The binder covers a largely hydrophobic patch of strands and adjoining loops on CheW, a coupling protein of bacterial chemotaxis. Valine, isoleucine and proline side chains fill the middle of the patch, with polar residues around the rim. All structures and binding changes here come from a computational model of the interface, and none is measured.

Target sequence: MSAATAENTTARQALEGNTHVPTERFLTFTSDGLSIGVSTNYVIEIITDHSITILPQVPDYVKGVINLRGQIIPIIDIRLRMGKPSIEYTETTCIIVLNINSTQIGIIVDAVQQVMDINKRQIAPVPVENQQELINGMISSGDRSVILFLDCEQLLQTY

Starting minibinder, 63 residues: SDDEEEYEKFFKEIIEEARKASLAQLIHLENGLKVLINFALSEKWRKAFKKYKKEVQKLIEKQ

Predicted structure:
Amino acid sequence: MSAATAENTTARQALEGNTHVPTERFLTFTSDGLSIGVSTNYVIEIITDHSITILPQVPDYVKGVINLRGQIIPIIDIRLRMGKPSIEYTETTCIIVLNINSTQIGIIVDAVQQVMDINKRQIAPVPVENQQELINGMISSGDRSVILFLDCEQLLQTY
Amino acid sequence: SDDEEEYEKFFKEIIEEARKASLAQLIHLENGLKVLINFALSEKWRKAFKKYKKEVQKLIEKQ
């Protein structure tokens, strides 16, 4: 009864979103089948081919450091930091370099997906029974898919 | 032993590069070392990272 009505509503919402609704750009990536977003305001660059210098006597999720143009960038395996098993890295594995309060840190992710505009009002808390470290919000993306949101401040804290 | 030589080489190269770095680069480098200090699980490594941080701070004071 309402396919035309649904399309009209969707088109009108899209126009309003482009002109009046405050949105923020997010980079989405995958980790263990989950889609996770991070504001592009934190993103410095994405790198795929870098030798990590392994550090002893650090938490297991700290894979080591890289020298990126004279900067020491600690590298965190996001799977391990979230309490998940590590995997062998593949061609889609990336390091996303973030700048969080003038501190640079890299995260290893399974793959980078896309950049998209997110209406921050649609970001909801994660239900208590589904709470996950490093995640401070979620949004349902139309087709029952879910995007989780990275808590960048938590990355700087030890476990 | 082998691990310690690898880390000393990494940080020695970093400090040598830092001698030519801008103030902005030195501040970012200092912040990276602060993170490593927070992640260190042993006092030996915490002291080592603090030593490198002090070297960077001296360079910052020189501008």

In the starting binder, helix 1 lays Tyr7, Phe10, Phe11 and Ile14 against the target. Helix 2 brings Leu29, Leu33, Val35 and Leu36 to the area around target Ile72 and Pro74, with Phe39 farther along. Binder Leu41 and Ser42, in the following loop, and Trp45, in helix 3, meet target Gln57. Each mutant is made from the running best, initially this design.

## Mutant 1: F10A

Binder Phe10, in helix 1, rests on target Thr53, Val65, Ile66, Asn67 and Ile72. With F10A, the predicted association with the target deteriorates sharply. The model cannot place the binder with confidence, probably because a methyl group leaves most of the ring's space empty. Phe10 stays.

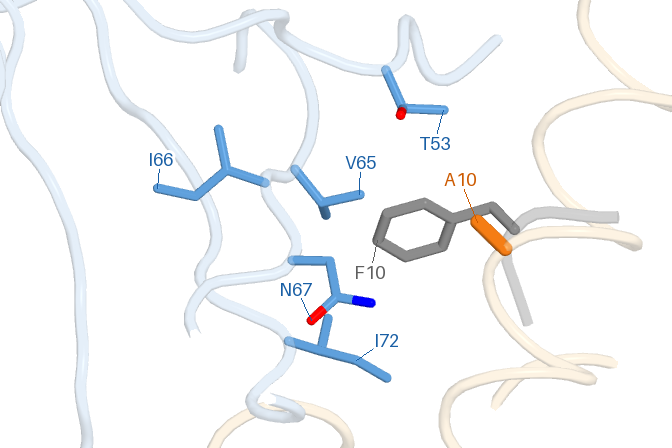
F10A, with the old side chain in gray, the new one in orange, and target Thr53, Val65, Ile66, Asn67 and Ile72 in blue. Each close-up shows one of several predicted models, with close polar atoms joined by dashes; only those that persist from model to model count as bonds in the text.

## Mutant 2: N38K

Binder Asn38, in helix 2, only grazes target Leu156 and Thr158. N38K roughly retains the predicted affinity of the running best. The lysine leans on Thr158, but this peripheral contact seems to add little, and the mutation is not kept.

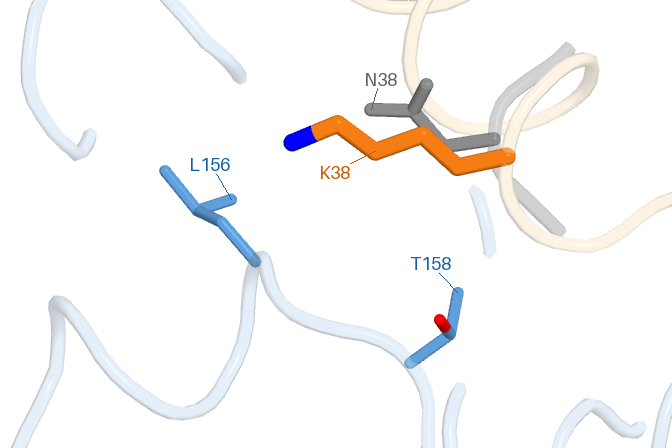
N38K beside target Leu156 and Thr158.

## Mutant 3: F10S

F10S puts a small polar residue where binder Phe10 spans the surface around target Val65 and Ile72. Adding it is expected to make binding much weaker. No reliable binding arrangement emerges. Like alanine, serine is presumably too short to cover this surface, and it is discarded.

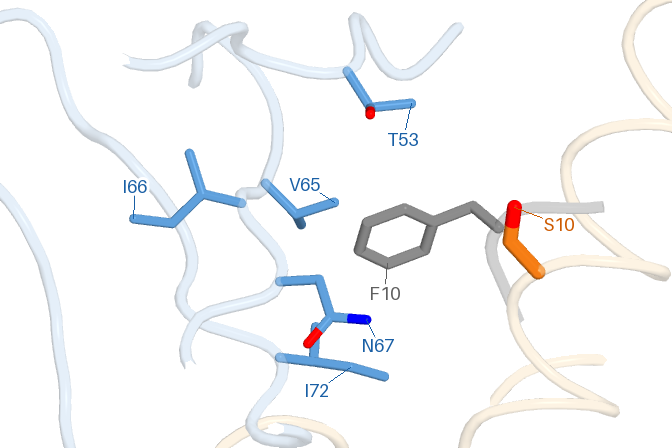
F10S with target Thr53, Val65, Ile66, Asn67 and Ile72.

## Mutant 4: L33N

Binder Leu33, in helix 2, lies against target Ile72. The L33N form is predicted to perform far worse than the running best. Its position on the target becomes uncertain, which suggests that a polar amide is a poor partner for the isoleucine's hydrocarbon. Leu33 stays.

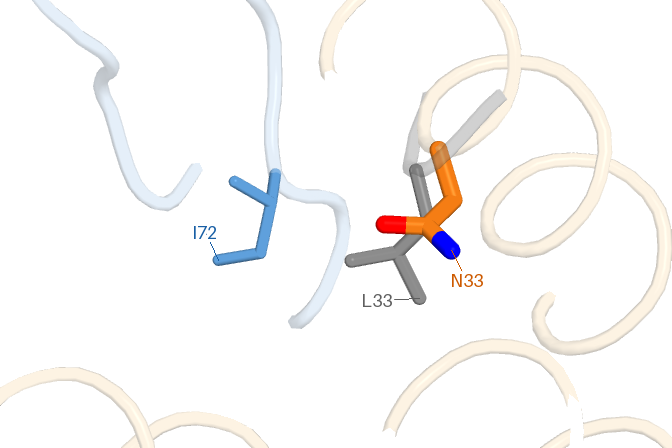
L33N next to target Ile72.

## Mutant 5: F10M

F10M replaces the binder's ring over target Val65 and Ile72 with a long, flexible, nonpolar chain. The variant's modelled engagement remains about steady. Methionine keeps target Thr53, Val65 and Asn67, though not Ile66 or Ile72. Taken with alanine and serine, this suggests that hydrophobic bulk matters more here than aromaticity. The running best keeps Phe10.

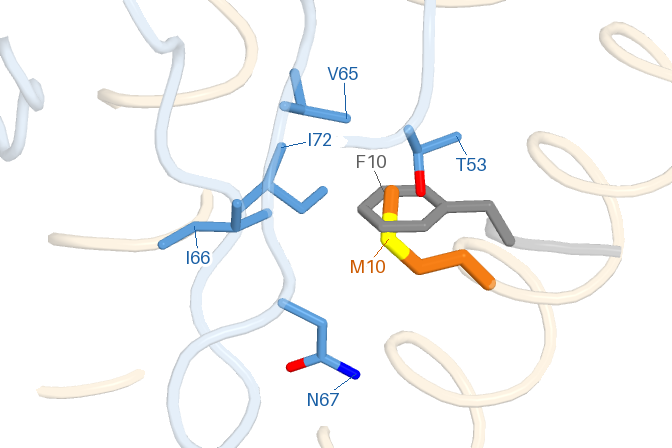
F10M among target Thr53, Val65, Ile66, Asn67 and Ile72.

## Mutant 6: L36K

Binder Leu36, in helix 2, sits among target Val65, Ile72 and Pro74. L36K makes predicted binding much weaker. The model finds no convincing complex, likely because burying a charge among nonpolar side chains is costly. The mutation is dropped.

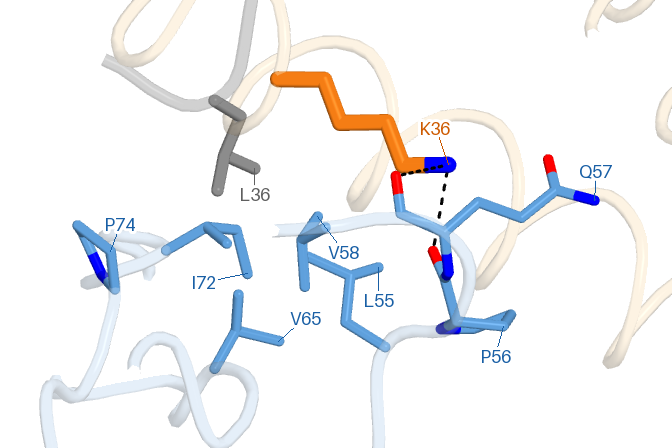
L36K and nearby target residues, including Val65, Ile72 and Pro74.

## Mutant 7: V35L

Binder Val35, in helix 2, touches only Pro74 on the target. With V35L, the computed association improves. Leucine keeps Pro74 and also reaches target Thr103, Ile105 and Leu156, while binder Ile14 loses contact with target Gly70. The longer side chain probably fills hydrophobic space that valine leaves open. This mutant becomes the running best.

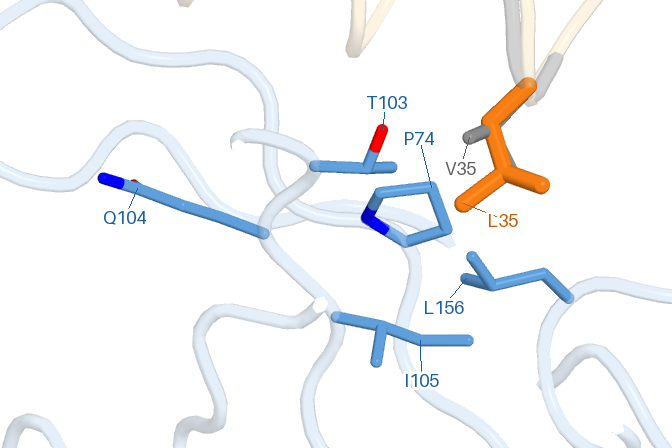
V35L with target Pro74, Thr103, Gln104, Ile105 and Leu156.

## Mutant 8: H28T

Binder His28, in helix 2, rests on target Ser102 and hydrogen-bonds to its backbone. Predicted affinity with H28T is improved over the running best. Threonine gives up Ser102 and settles against target Gln71 and Gln104. Binder Leu29 now packs against Gln71 too, and Ile14 regains target Gly70. The smaller residue may let the helix seat more closely, outweighing the lost bond. H28T is carried forward with V35L.

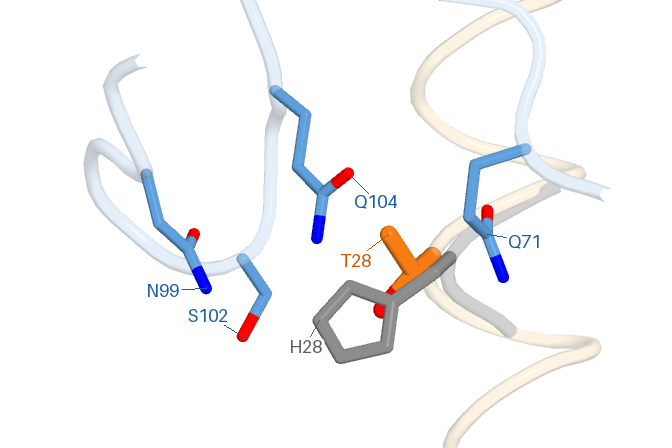
H28T near target Gln71, Asn99, Ser102 and Gln104.

## Mutant 9: L33M

L33M puts an unbranched nonpolar chain where binder Leu33 meets target Ile72. Adding it is expected to leave binding much the same. Methionine holds that contact, although binder Ile14 slips off target Gly70. Unlike asparagine, it preserves the hydrophobic character that this site appears to need. It is not adopted.

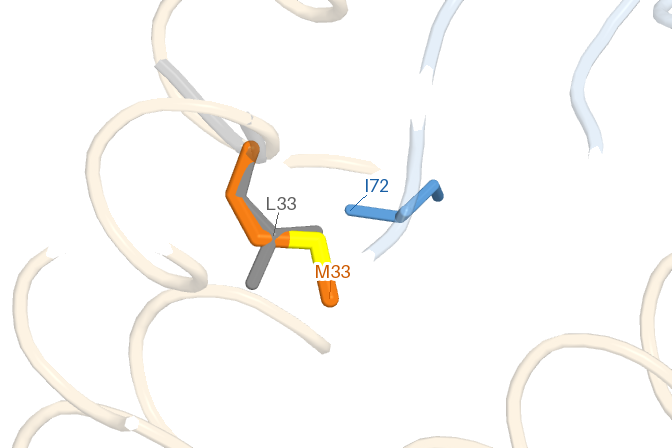
L33M beside target Ile72.

## Mutant 10: S42L

Binder Ser42, in the loop after helix 2, contacts target Gln57. In the model, the S42L form performs worse than the running best. Leucine touches the same glutamine, so the contacts do not explain the decline. A greasy side chain may simply suit this polar edge poorly. Ser42 stays.

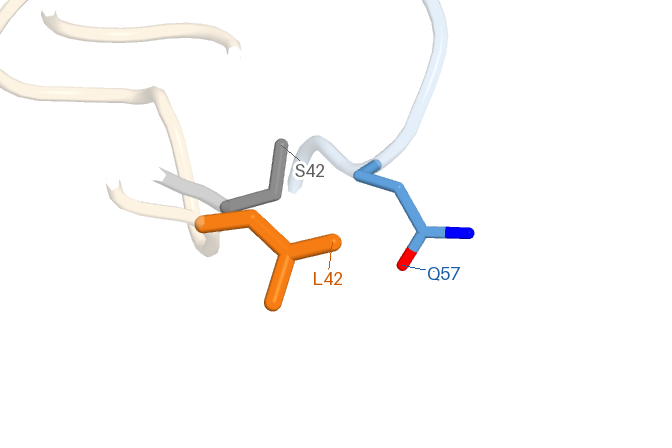
S42L next to target Gln57.

## Mutant 11: F39N

Binder Phe39, late in helix 2, nestles among target Tyr61, Val62, Pro74, Ile76 and Thr158. The F39N variant's predicted engagement fades markedly. Asparagine merely brushes target Gln157 and Thr158, and binder Leu35 loses target Leu156. The short amide apparently leaves a hydrophobic hollow unfilled, and the mutation is dropped.

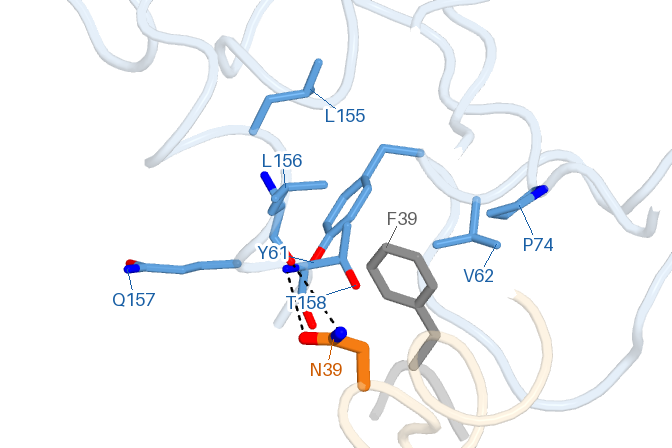
F39N and surrounding target residues, including Tyr61, Val62, Pro74, Gln157 and Thr158.

## Mutant 12: L41Q

Binder Leu41, in the loop, lies along target Gln57, Val58 and Pro59, with a backbone-to-backbone hydrogen bond to Gln57. L41Q makes little difference to computed binding. Glutamine preserves all these interactions, and binder Phe39 picks up target Pro59. The grip here may depend mostly on the main chain. Leu41 is retained.

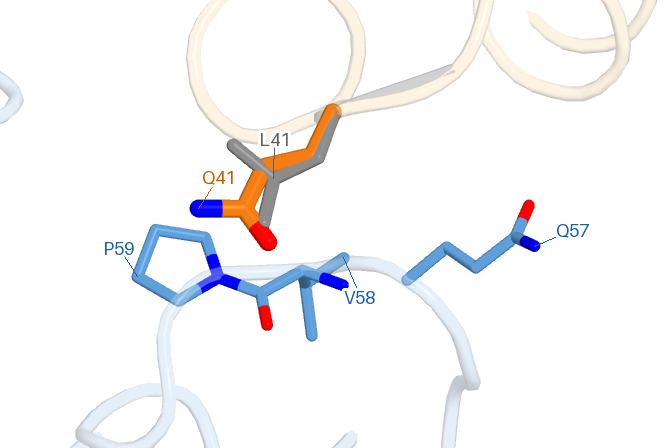
L41Q along target Gln57, Val58 and Pro59.

## Mutant 13: L33K

L33K places a positive charge where binder Leu33 covers target Ile72. With it, the modelled association deteriorates severely, and the binder has no dependable placement. Lysine is about as long as the tolerated methionine, so charge is a likelier cause than size, consistent with the result for polar asparagine. Leu33 stays.

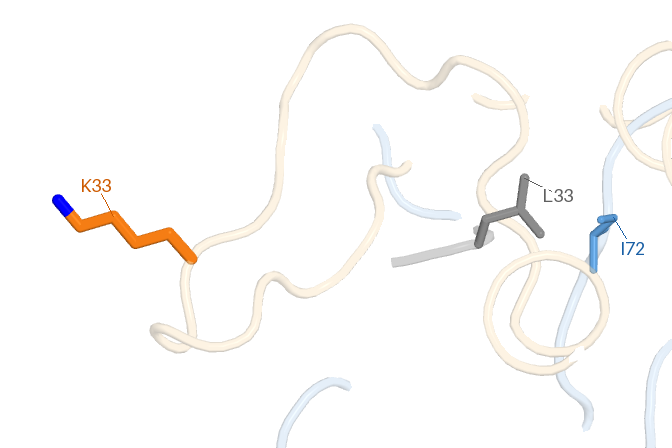
L33K, overlaid on the earlier design's pose, beside target Ile72.

## Mutant 14: S42E

S42E introduces an acid where binder Ser42 meets target Gln57. Predicted affinity stays near that of the running best, and the contact persists. Since glutamate is also larger than serine, leucine's penalty probably reflects its hydrophobicity or shape more than its size. The mutation is not kept.

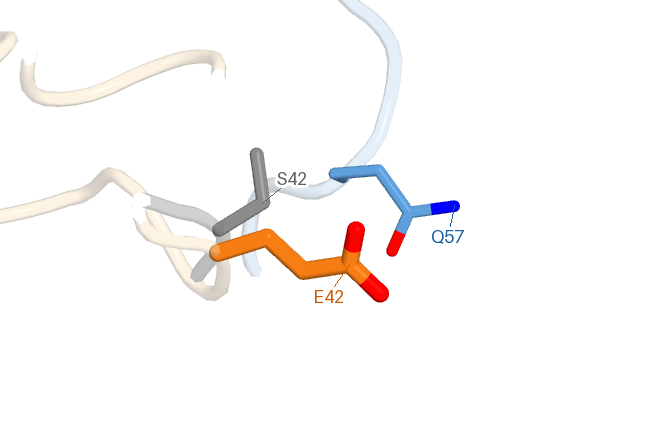
S42E next to target Gln57.

## Mutant 15: L41K

L41K puts a charged chain in place of binder Leu41, which runs beside target Gln57, Val58 and Pro59. Adding it is expected to leave binding essentially unchanged. Both the packing and the backbone bond to Gln57 survive. As with glutamine, the side chain's methylene groups may stand in for leucine. The running best is unchanged.

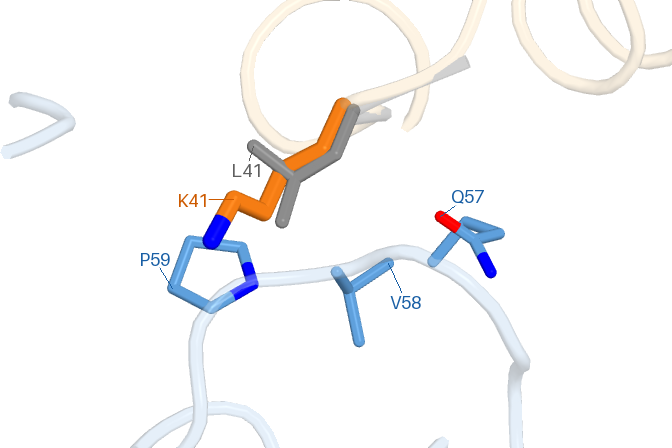
L41K along target Gln57, Val58 and Pro59.

## Mutant 16: F39Q

F39Q substitutes a longer amide than asparagine for the binder ring that meets target Tyr61, Val62, Pro74, Ile76 and Thr158. This form is predicted to perform far worse than the running best. Glutamine hydrogen-bonds to Tyr61 and touches Val62. Binder Glu17 gains target Gly70, but Leu35 loses target Leu156 and Leu36 loses target Ile72. A hydrogen bond seems a poor exchange for the ring's broad packing, and Phe39 stays.

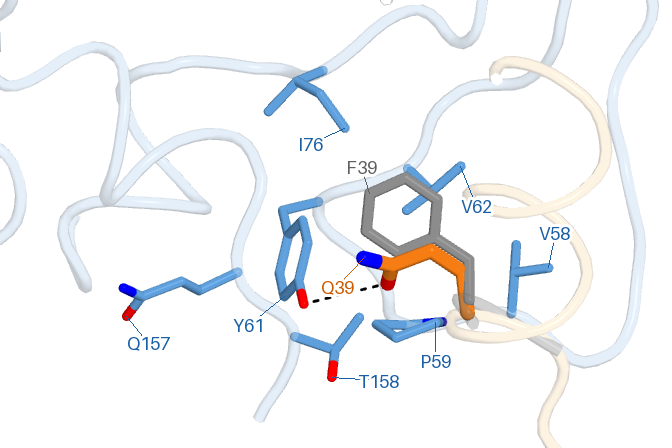
F39Q and nearby target residues, including Tyr61, Val62, Ile76 and Thr158.

## Mutant 17: F49L

Binder Phe49, in helix 3, makes only glancing contact with target Leu55. The F49L variant's computed engagement intensifies. Leucine has no lasting contact with the target itself, yet binder Phe11, Leu36 and Trp45 all gain Leu55, while Phe39 loses target Pro74. The benefit looks indirect: removing the ring may let its neighbors close around Leu55. F49L joins the running best.

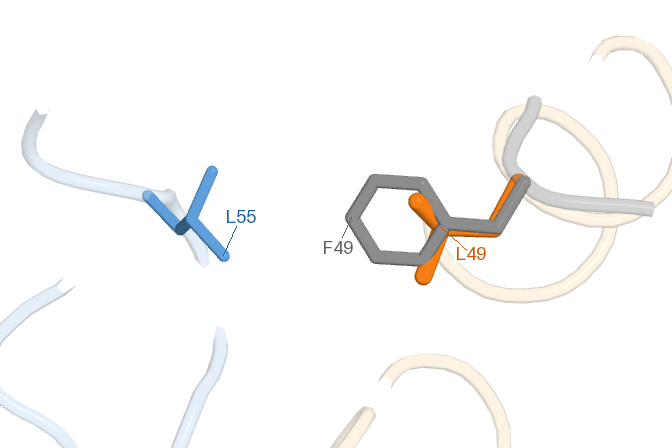
F49L near target Leu55.

## Mutant 18: G32N

Binder Gly32, in helix 2, scarcely reaches target Ile72. G32N makes no appreciable difference to predicted binding. Asparagine hydrogen-bonds to the backbones of target Ile72 and Gln104, and also bonds to and rests against the Gln104 side chain. However, binder Leu36 loses target Leu55 and Ile72. The lost packing, and the cost of stripping water from the amide, may cancel the new bonds. Gly32 stays.

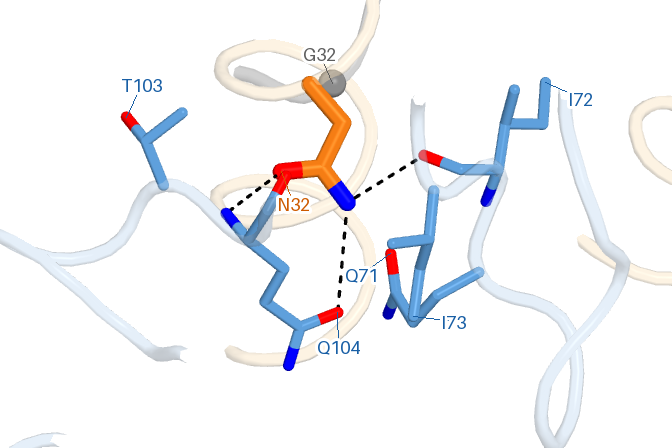
G32N with target Gln71, Ile72, Ile73, Thr103 and Gln104.

## What CheW wants from a binder

The best design overall is V35L/H28T/F49L. It is predicted to bind far better than the starting design, and its interface is modelled with confidence.

Final sequence: SDDEEEYEKFFKEIIEEARKASLAQLITLENGLKLLINFALSEKWRKALKKYKKEVQKLIEKQ

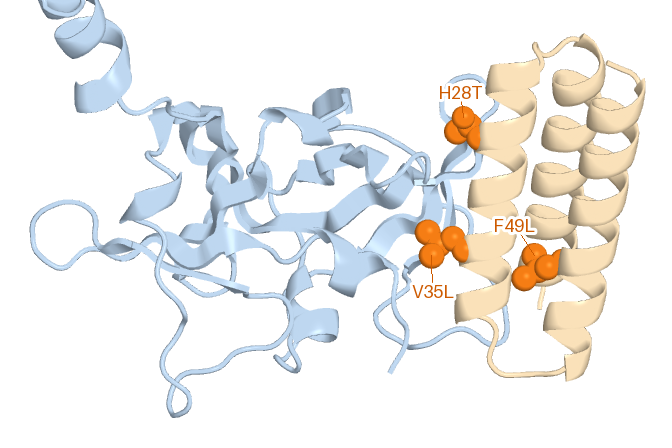
The whole final complex, with the target in pale blue, the binder in pale orange and the V35L/H28T/F49L side chains as orange spheres.

The predictions favor a hydrophobic core built from binder positions 10, 33, 36 and 39. Position 10 needs a large nonpolar side chain, phenylalanine or methionine, over target Val65. Position 33 takes leucine or methionine against target Ile72. Leucine suits position 36, and phenylalanine suits position 39, beside target Tyr61, Val62 and Ile76. The things to avoid are small residues at 10, amides at 33 or 39, and lysine at 33 or 36, all of which bring large predicted losses.

Around that core, the model favors a closer fit: leucine at 35 to reach target Ile105 and Leu156, a compact threonine at 28 against target Gln71 and Gln104, and leucine at 49, which seems to help other binder residues reach target Leu55. New hydrogen bonds at 32 and 39 come with lost packing and bring no predicted gain.

The rim is more forgiving. Binder position 38 accepts lysine, and position 41 accepts glutamine or lysine with its backbone bond to target Gln57 intact. At position 42, the predictions favor serine or glutamate over leucine.